Minibinder mutations against N-acetylgalactosamine-specific PTS system EIIA component 2

The binder covered an exposed strand edge and the largely hydrophobic helix faces on either side of it, on N-acetylgalactosamine-specific PTS system EIIA component 2 from Enterobacterales. The first strand of this 94-residue minibinder paired with that edge, and its first helix lay alongside.

Target sequence: MLSIILTGHGGFASGMEKAMKQILGEQSQFIAIDFPETSSTALLTSQLEEAIAQLDCEDGIVFLTDLLGGTPFRVASTLAMQNRAVK

Starting binder: GKKKGRVYVVALELKGKKLTKEQFEAIFLFVYFFASSKEDFIPSSADEVKEILEKVLKEKGFSPEKISKVLNAFSNIEVEPGDDNEMITFRILN

This is the structural model for those sequences.
């Protein structure tokens, strides 16, 4: 199963995680990371890097982001390019 | 060699529209089952998403009523695959 990393403005990620738990129960291959007004591109990047390291990403990753072109989308897209590289 | 590099980005295009709760849940269910699938196929339309969801939800034993609600949530959603089969955009038309 791909690891799922949810991220978006405000409470988007935590809201979707809450819906997941209600519909599907607890899941081990999910991390939700909100991007509130108090955050930054650098902090979000570090949080997403930590999520990738914490999850078992051997099968791959799907990033679910809230807005095309927004900061969560841009950071996720950069990390996706980096994680597609094969050593 | 070992397979690597299955990394996808899903994005929403709202253009001032709001997601309904039903749309939110349906998009998440699709992403969850997409992540659980061994298929590399990216849907190119809402109709393809609905076909996938209907098949999987029936297999998982969801009620016909629940399946209908999930499929109806995609009535005002367009699906656009990104270049290189690595991105999916859901455009909200509400």
């Amino acid at each position: 199963m791909l690891s799922i990393i949810l991220t978006g403005h405000g409470g988007f990620a935590s809201g979707m995680e809450k819906a997941m738990k209600q519909i599907l129960g607890e899941q081990s291959q999910f991390i939700a990371i909100d991007f509130p007004e108090t955050s930054s591109t650098a902090l979000l990047t570090s949080q997403l890097e930590e999520a990738i390291a914490q999850l078992d990403c051997e099968d791959g990753i799907v990033f679910l982001t809230d807005l095309l072109g927004g900061t969560p989308f841009r950071v996720a897209s950069t990390l996706a390019m980096q994680n597609r590289a094969v050593k | 060699g070992k397979k690597k590099g299955r990394v996808y980005v899903v994005a929403l295009e709202l253009k001032g529209k709001k997601l309904t709760k039903e749309q939110f849940e349906a998009i998440f269910l699709f992403v969850y089952f997409f992540a659980s699938s061994k298929e590399d196929f990216i849907p190119s339309s809402a109709d393809e998403v609905k076909e996938i969801l209907e098949k999987v939800l029936k297999e998982k034993g969801f009620s016909p009523e629940k399946i209908s609600k999930v499929l109806n949530a995609f009535s005002n959603i367009e699906v656009e695959p990104g270049d290189d089969n690595e991105m999916i955009t859901f455009r909200i038309l509400n």

All structures and outcomes here were computed, and none was confirmed by experiment. Each mutant was made from the incumbent, the best design so far, and its mutations were carried forward only where stated.

1. R6K/Y8M/E86R. Binder Arg6 and Tyr8 touched target Leu2, Tyr8 also met target Val62, and Glu86 formed a salt bridge with target Arg84. The mutations were expected to weaken binding greatly. The binder shifted, those side-chain contacts disappeared, and its Arg86 sat near the like-charged Arg84. Lost packing may have contributed.

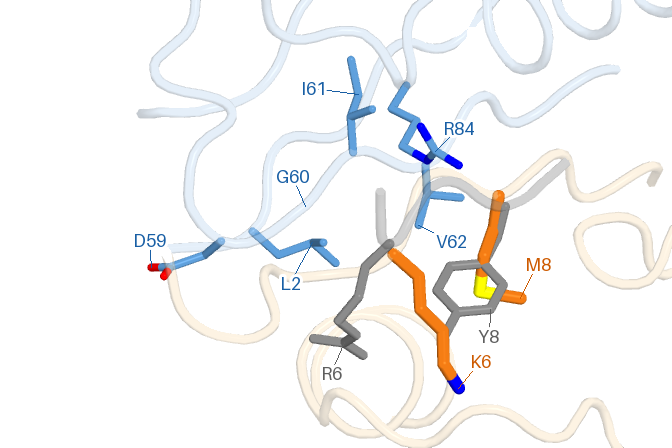
Y8M and R6K near target Leu2, Ile61 and Val62, with old side chains gray, new ones orange and target residues blue. Only one of the repeated predictions is pictured each time, with dashes for its possible hydrogen bonds; the text follows the consensus of the predictions, so the two can differ.

2. R6N/E13V/E86R. Binder Arg6, Glu13 and Glu86 contacted target Leu2, Leu68 and Arg84, respectively. Introducing these mutations sharply decreased predicted affinity. Asn6 kept only its backbone hydrogen bond, Val13 hardly reached the target and the salt bridge was gone, so several losses probably added up.

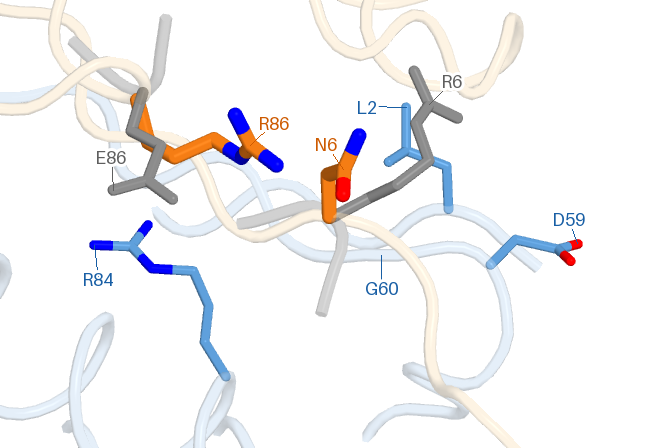
R6N and E86R near target Leu2, Asp59 and Arg84.

3. V9L/V10T/Y32W. Binder Val9 touched target Phe63 and Phe73, Val10 target Leu64, and Tyr32 target Met1, Leu24 and Gln27. In summary, a predicted setback. Leu9 traded Phe63 for target Ala76 and Ser77, Thr10 left Leu64, and Trp32 kept only Leu24. Polar threonine may have suited its hydrophobic neighbor poorly.

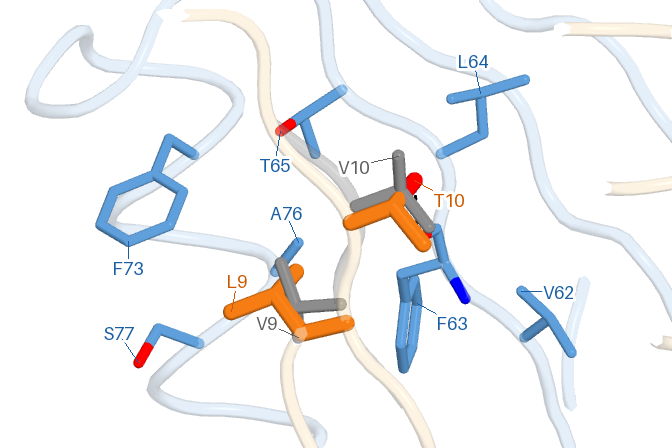
V9L and V10T near target Phe63, Leu64 and Phe73.

4. L12I/L14F/Y32I. Binder Leu12 lay against target Phe12 and Asp66, Leu14 against target Leu67, and Tyr32 against target Met1, Leu24 and Gln27. With these mutations, the modelled binder underperformed the incumbent. Phe14 added Asp66, but Ile12 lost Phe12 and Ile32 lost Met1 and Gln27, perhaps for lack of reach.

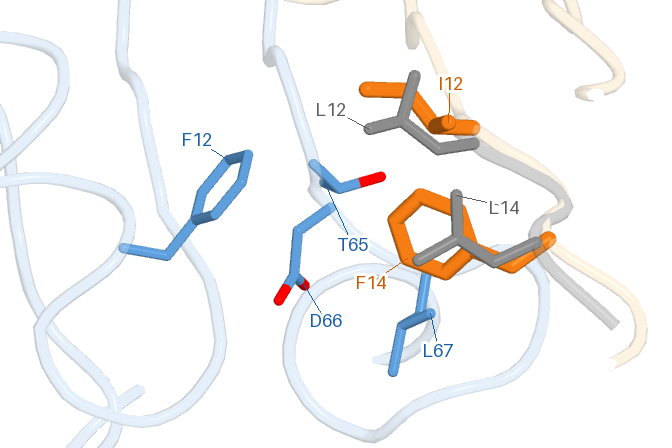
L12I and L14F near target Phe12, Asp66 and Leu67.

5. R6M/F28Y/E86K. Binder Phe28 sat among target Met16, Met20, Leu24 and Phe30, while Arg6 and Glu86 met target Leu2 and Arg84. The computed interaction was essentially unaffected. Tyr28 hydrogen-bonded to target Gln27, Met6 left Leu2, and Lys86 gave up the salt bridge. Those lost contacts seemed dispensable or compensated.

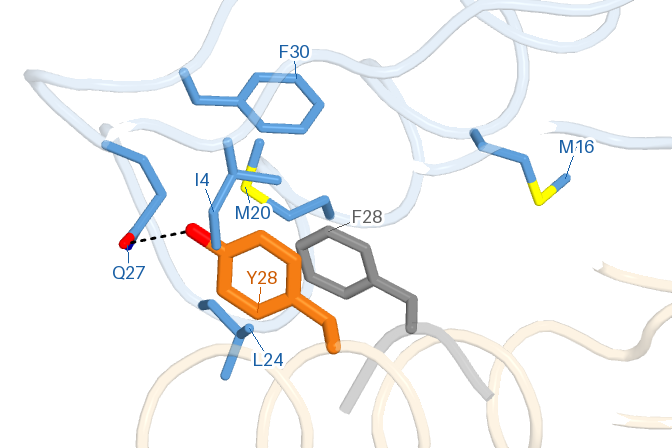
F28Y near target Met20, Leu24, Gln27 and Phe30.

6. E25D/Y32F/A35P. Binder Glu25 touched target Ile23, Tyr32 spanned target Met1, Leu24 and Gln27, and Ala35 hydrogen-bonded to the backbone of target Leu2. Much weaker binding was expected. Asp25 kept its contact, but Phe32 lost Met1 and Pro35 lost the hydrogen bond. Proline's lack of an amide hydrogen was a plausible cause.

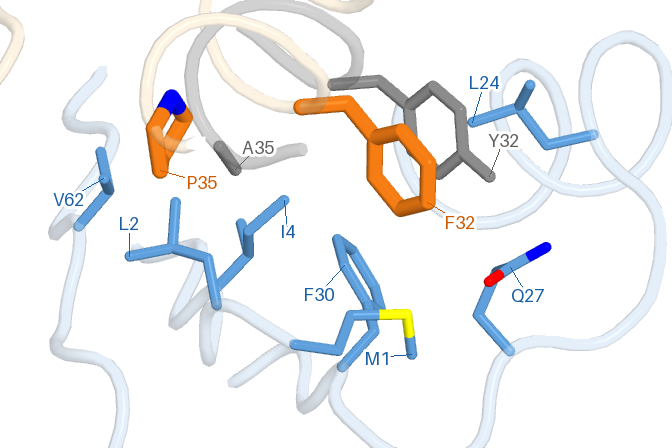
Y32F and A35P near target Met1, Leu2 and Gln27.

7. Y8F/E86D/T89M. Binder Tyr8 rested on target Leu2 and Val62, Glu86 paired with target Arg84, and Thr89 grazed target Leu68. Introducing the mutations decreased predicted affinity. Asp86 and Met89 behaved like their predecessors, whereas Phe8 lost both side-chain contacts, suggesting that the hydroxyl helped seat the ring.

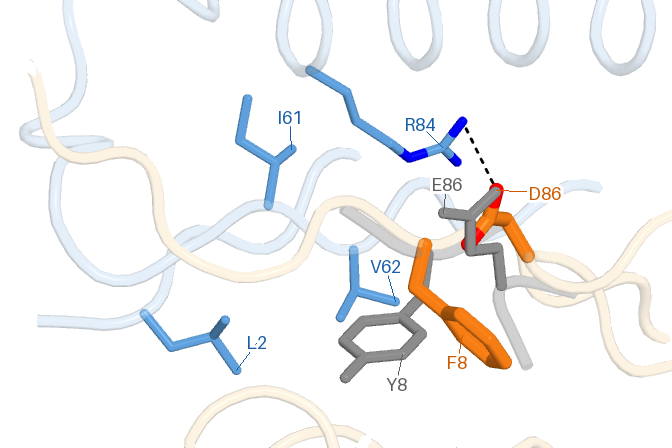
Y8F and E86D near target Leu2, Val62 and Arg84.

8. R6K/Y8L/E86T. Binder Arg6 and Tyr8 shared target Leu2, and Glu86 paired with target Arg84. Overall, a large predicted setback. Lys6 retained Leu2, Leu8 did not, and Thr86 formed no salt bridge. Since mutant 5 had tolerated changes at 6 and 86, losing tyrosine was the likeliest cause.

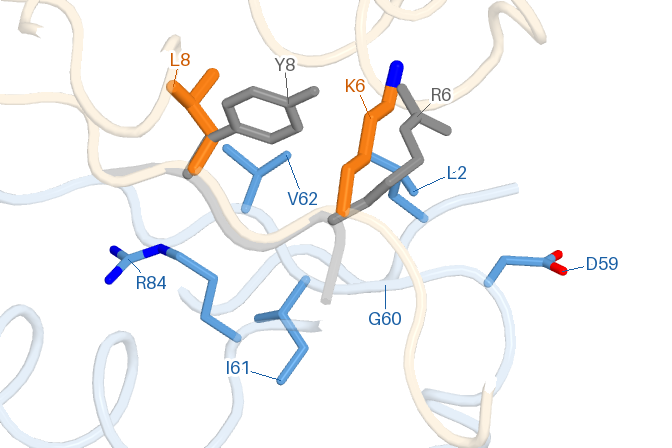
Y8L and R6K near target Leu2, Asp59 and Val62.

9. K2E/F28H/Y32K. Binder Lys2 formed a salt bridge with target Glu58, while Phe28 and Tyr32 covered the patch around target Leu24. The mutant was predicted to fall far short of the incumbent. The binder shifted: Glu2 had no stable partner, His28 kept only Leu24, and Lys32 merely brushed target Leu2. Losing contacts in both regions probably unseated it.

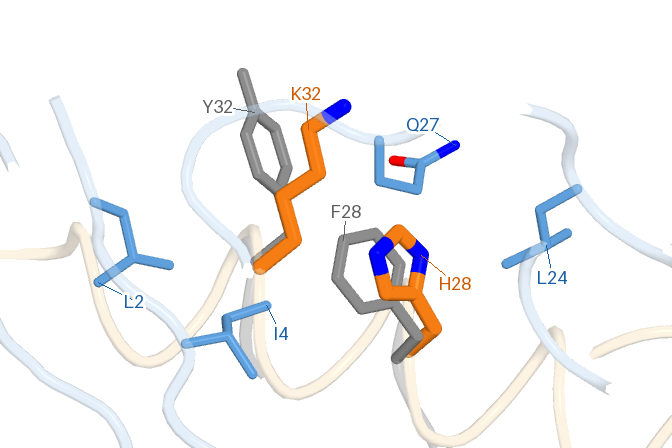
F28H and Y32K near target Leu2, Leu24 and Gln27, with the old binder superimposed on the new pose.

10. Y8I/V9A/A35S. Binder Tyr8 touched target Leu2 and Val62, Val9 target Phe63 and Phe73, and Ala35 target Leu2 and Ile4. The predicted interaction suffered badly. The binder could not be placed reliably, so contacts offered no explanation.

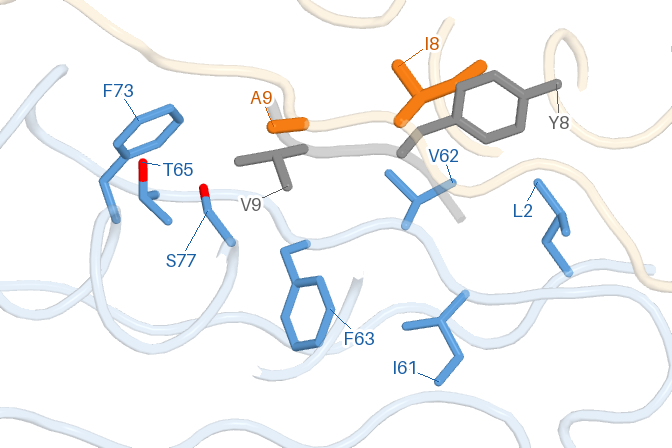
Y8I and V9A with target Leu2, Val62, Phe63 and Phe73.

11. F24W/E25Q/Y32R. Binder Phe24 met target Phe12 and Met16, Glu25 target Ile23, and Tyr32 target Met1, Leu24 and Gln27. Binding was expected to stay about the same. Trp24 and Gln25 spread their contacts, while Arg32 kept Met1 and hydrogen-bonded to Gln27 and nearby target backbone. A long side chain making such bonds could perhaps stand in for tyrosine.

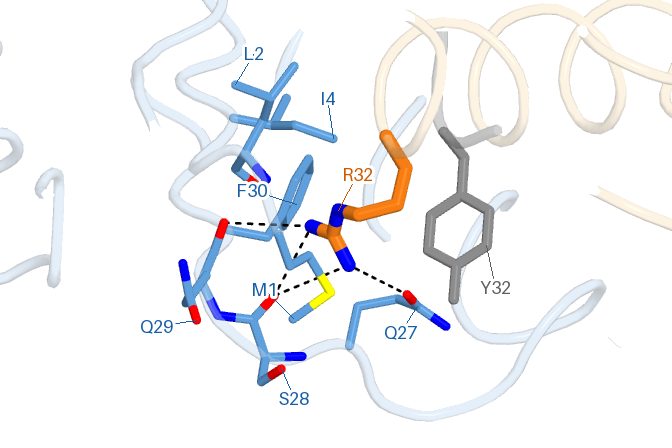
Y32R near target Met1, Leu2, Gln27, Ser28 and Gln29.

12. F24K/F34K/A35S. Binder Phe24 leaned on target Phe12 and Met16, and Phe34 and Ala35 on target Leu2. Introducing the mutations left predicted affinity roughly unchanged. Lys24 still reached Met16, Lys34 made only glancing contact, and Ser35 preserved the backbone bond to Leu2. Neither aromatic ring seemed essential.

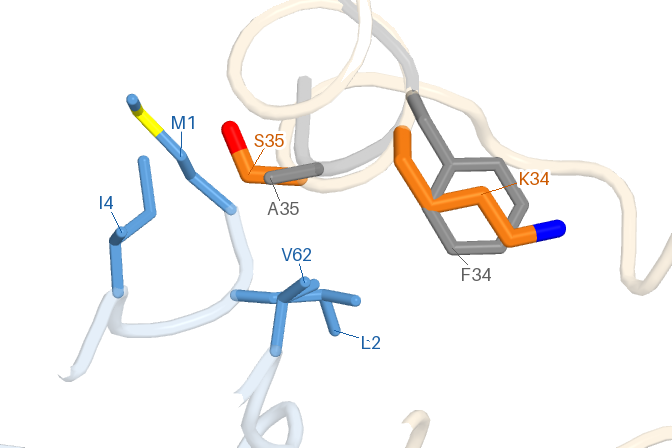
A35S and F34K near target Leu2, Ile4 and Val62.

13. V7K/V9I/E86D. Binder Val7 nestled among target Ile61, Phe63, Ala80, Asn83 and Arg84; Val9 met target Phe63 and Phe73, and Glu86 target Arg84. In summary, a predicted setback. Ile9 gained contacts and Asp86 kept the salt bridge, but Lys7 lost Phe63 and Arg84. Charge probably fitted that mostly nonpolar pocket poorly.

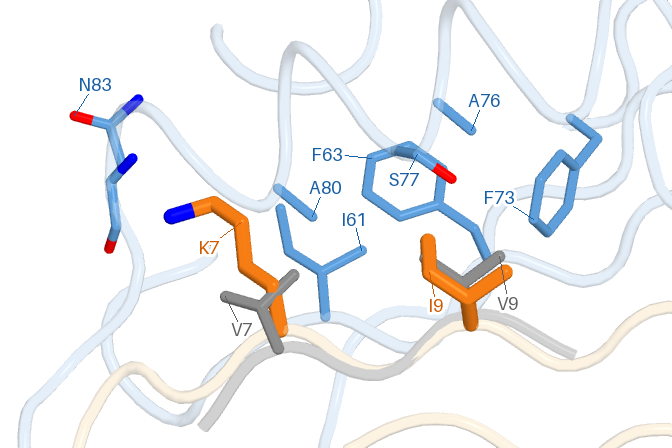
V7K and V9I near target Ile61, Phe63, Phe73 and Ala80.

14. F24M/F28A/F34L. Binder Phe24 and Phe28 together covered target Phe12, Met16, Met20, Leu24 and Phe30, and Phe34 touched target Leu2. With these mutations, the binder was predicted to outbind the incumbent, and replaced it. Met24, Ala28 and Leu34 touched target Met16, Met20 and Val62, respectively, and new backbone bonds reached target Asp59, Thr65 and Ala85. A less bulky helix may have let the strand pair more fully, though no mutation was tested alone.

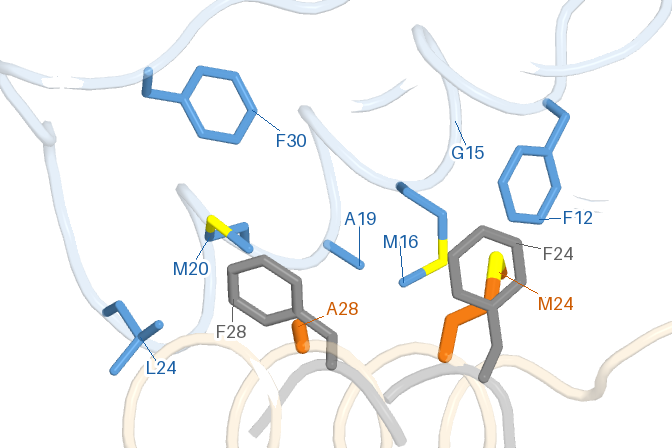
F28A and F24M near target Phe12, Met16, Met20 and Leu24.

15. Y8Q/V10R/I27L. Binder Tyr8 touched target Leu2 and Val62, while Val10 and Ile27 shared target Leu64. The computed interaction suffered greatly. Gln8 kept only backbone bonds, and neither Arg10 nor Leu27 held Leu64. Polar side chains on this hydrophobic face of the sheet were the likely problem.

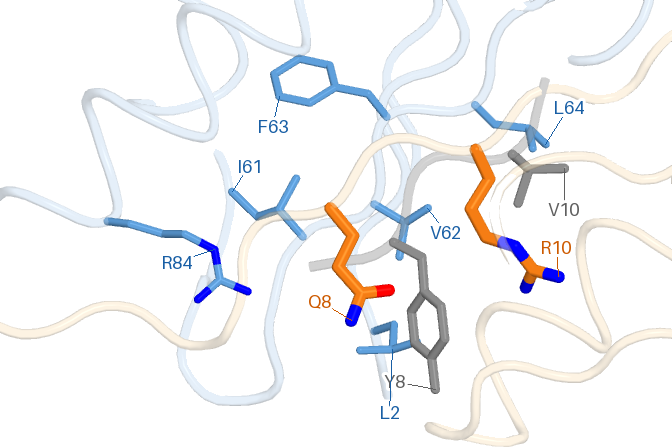
V10R and Y8Q near target Leu2, Val62 and Leu64.

16. K3S/L12V/D83E. Binder Lys3 touched target Val86, Leu12 met target Phe12 and Asp66, and Asp83 had no consistent partner. The mutations were expected to improve binding, and this mutant became the incumbent. Ser3 touched target Ala85, and Glu83 stayed uninvolved. Val12 kept Phe12 and moved a backbone bond from target Leu68 to Leu67, which binder Ala11 and Glu13 now also touched. A closer fit to that loop possibly helped, although no mutation was isolated.

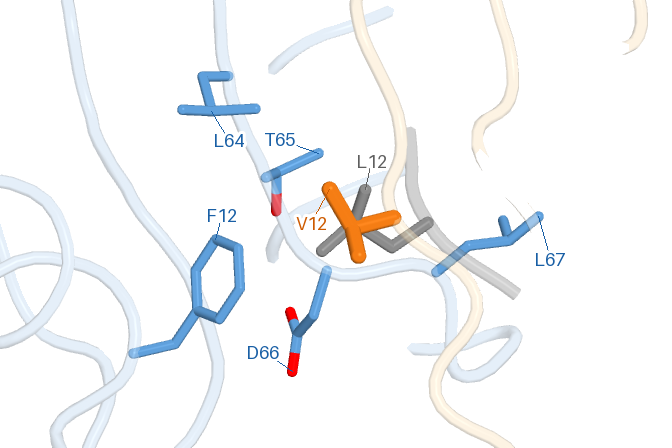
L12V near target Phe12, Thr65 and Leu67.

17. V9M/A35V/E86D. Binder Val9 touched target Phe73, Ala35 target Met1, Leu2 and Ile4, and Glu86 target Arg84. Introducing the mutations lowered predicted affinity. Met9 made wider contact and Asp86 formed a salt bridge, but Val35 lost the backbone bond to Leu2. That loss, or crowding at position 9, may have outweighed the gains.

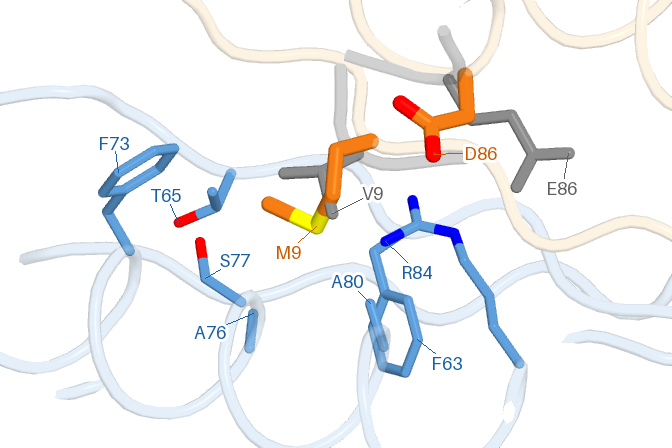
V9M and E86D near target Phe63, Phe73 and Arg84.

The best design was mutant 16, carrying K3S/L12V/F24M/F28A/F34L/D83E. It was predicted to bind far better than the starting binder, with a confidently modelled interface.

Final binder: GKSKGRVYVVAVELKGKKLTKEQMEAIALFVYFLASSKEDFIPSSADEVKEILEKVLKEKGFSPEKISKVLNAFSNIEVEPGEDNEMITFRILN

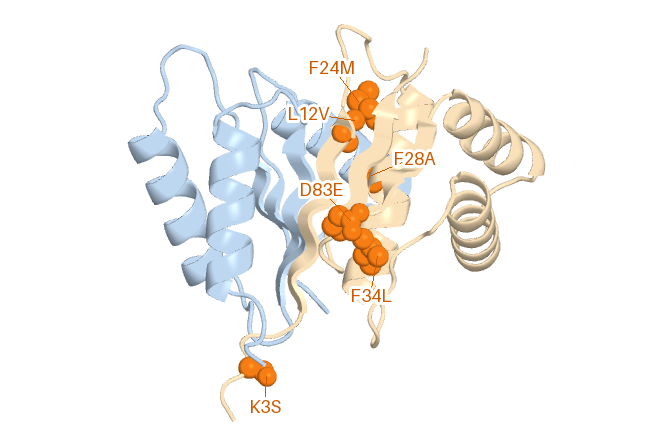
The final complex, with the target pale blue, the binder pale orange and side chains that differ from the start as orange spheres.

The predictions favored a binder strand, positions 6 to 12, paired by backbone bonds along target Asp59 to Leu67. Its preferred side chains were Tyr8 over target Leu2 and Val62, and compact hydrophobic valines at 7, 9, 10 and 12, facing target Ile61, Phe73, Leu64 and Phe12. On the binder helix, they favored the smaller nonpolar set of Met24, Ala28 and Leu34, tyrosine or possibly arginine at 32, and a small residue at 35 that kept the backbone bond to target Leu2. The salt bridge to target Arg84 appeared optional. Changes to avoid were replacing Tyr8, resizing Val9, polar or charged residues at 7 or 10, and proline or valine at 35. Because mutations always came in groups, each of these preferences remained an inference.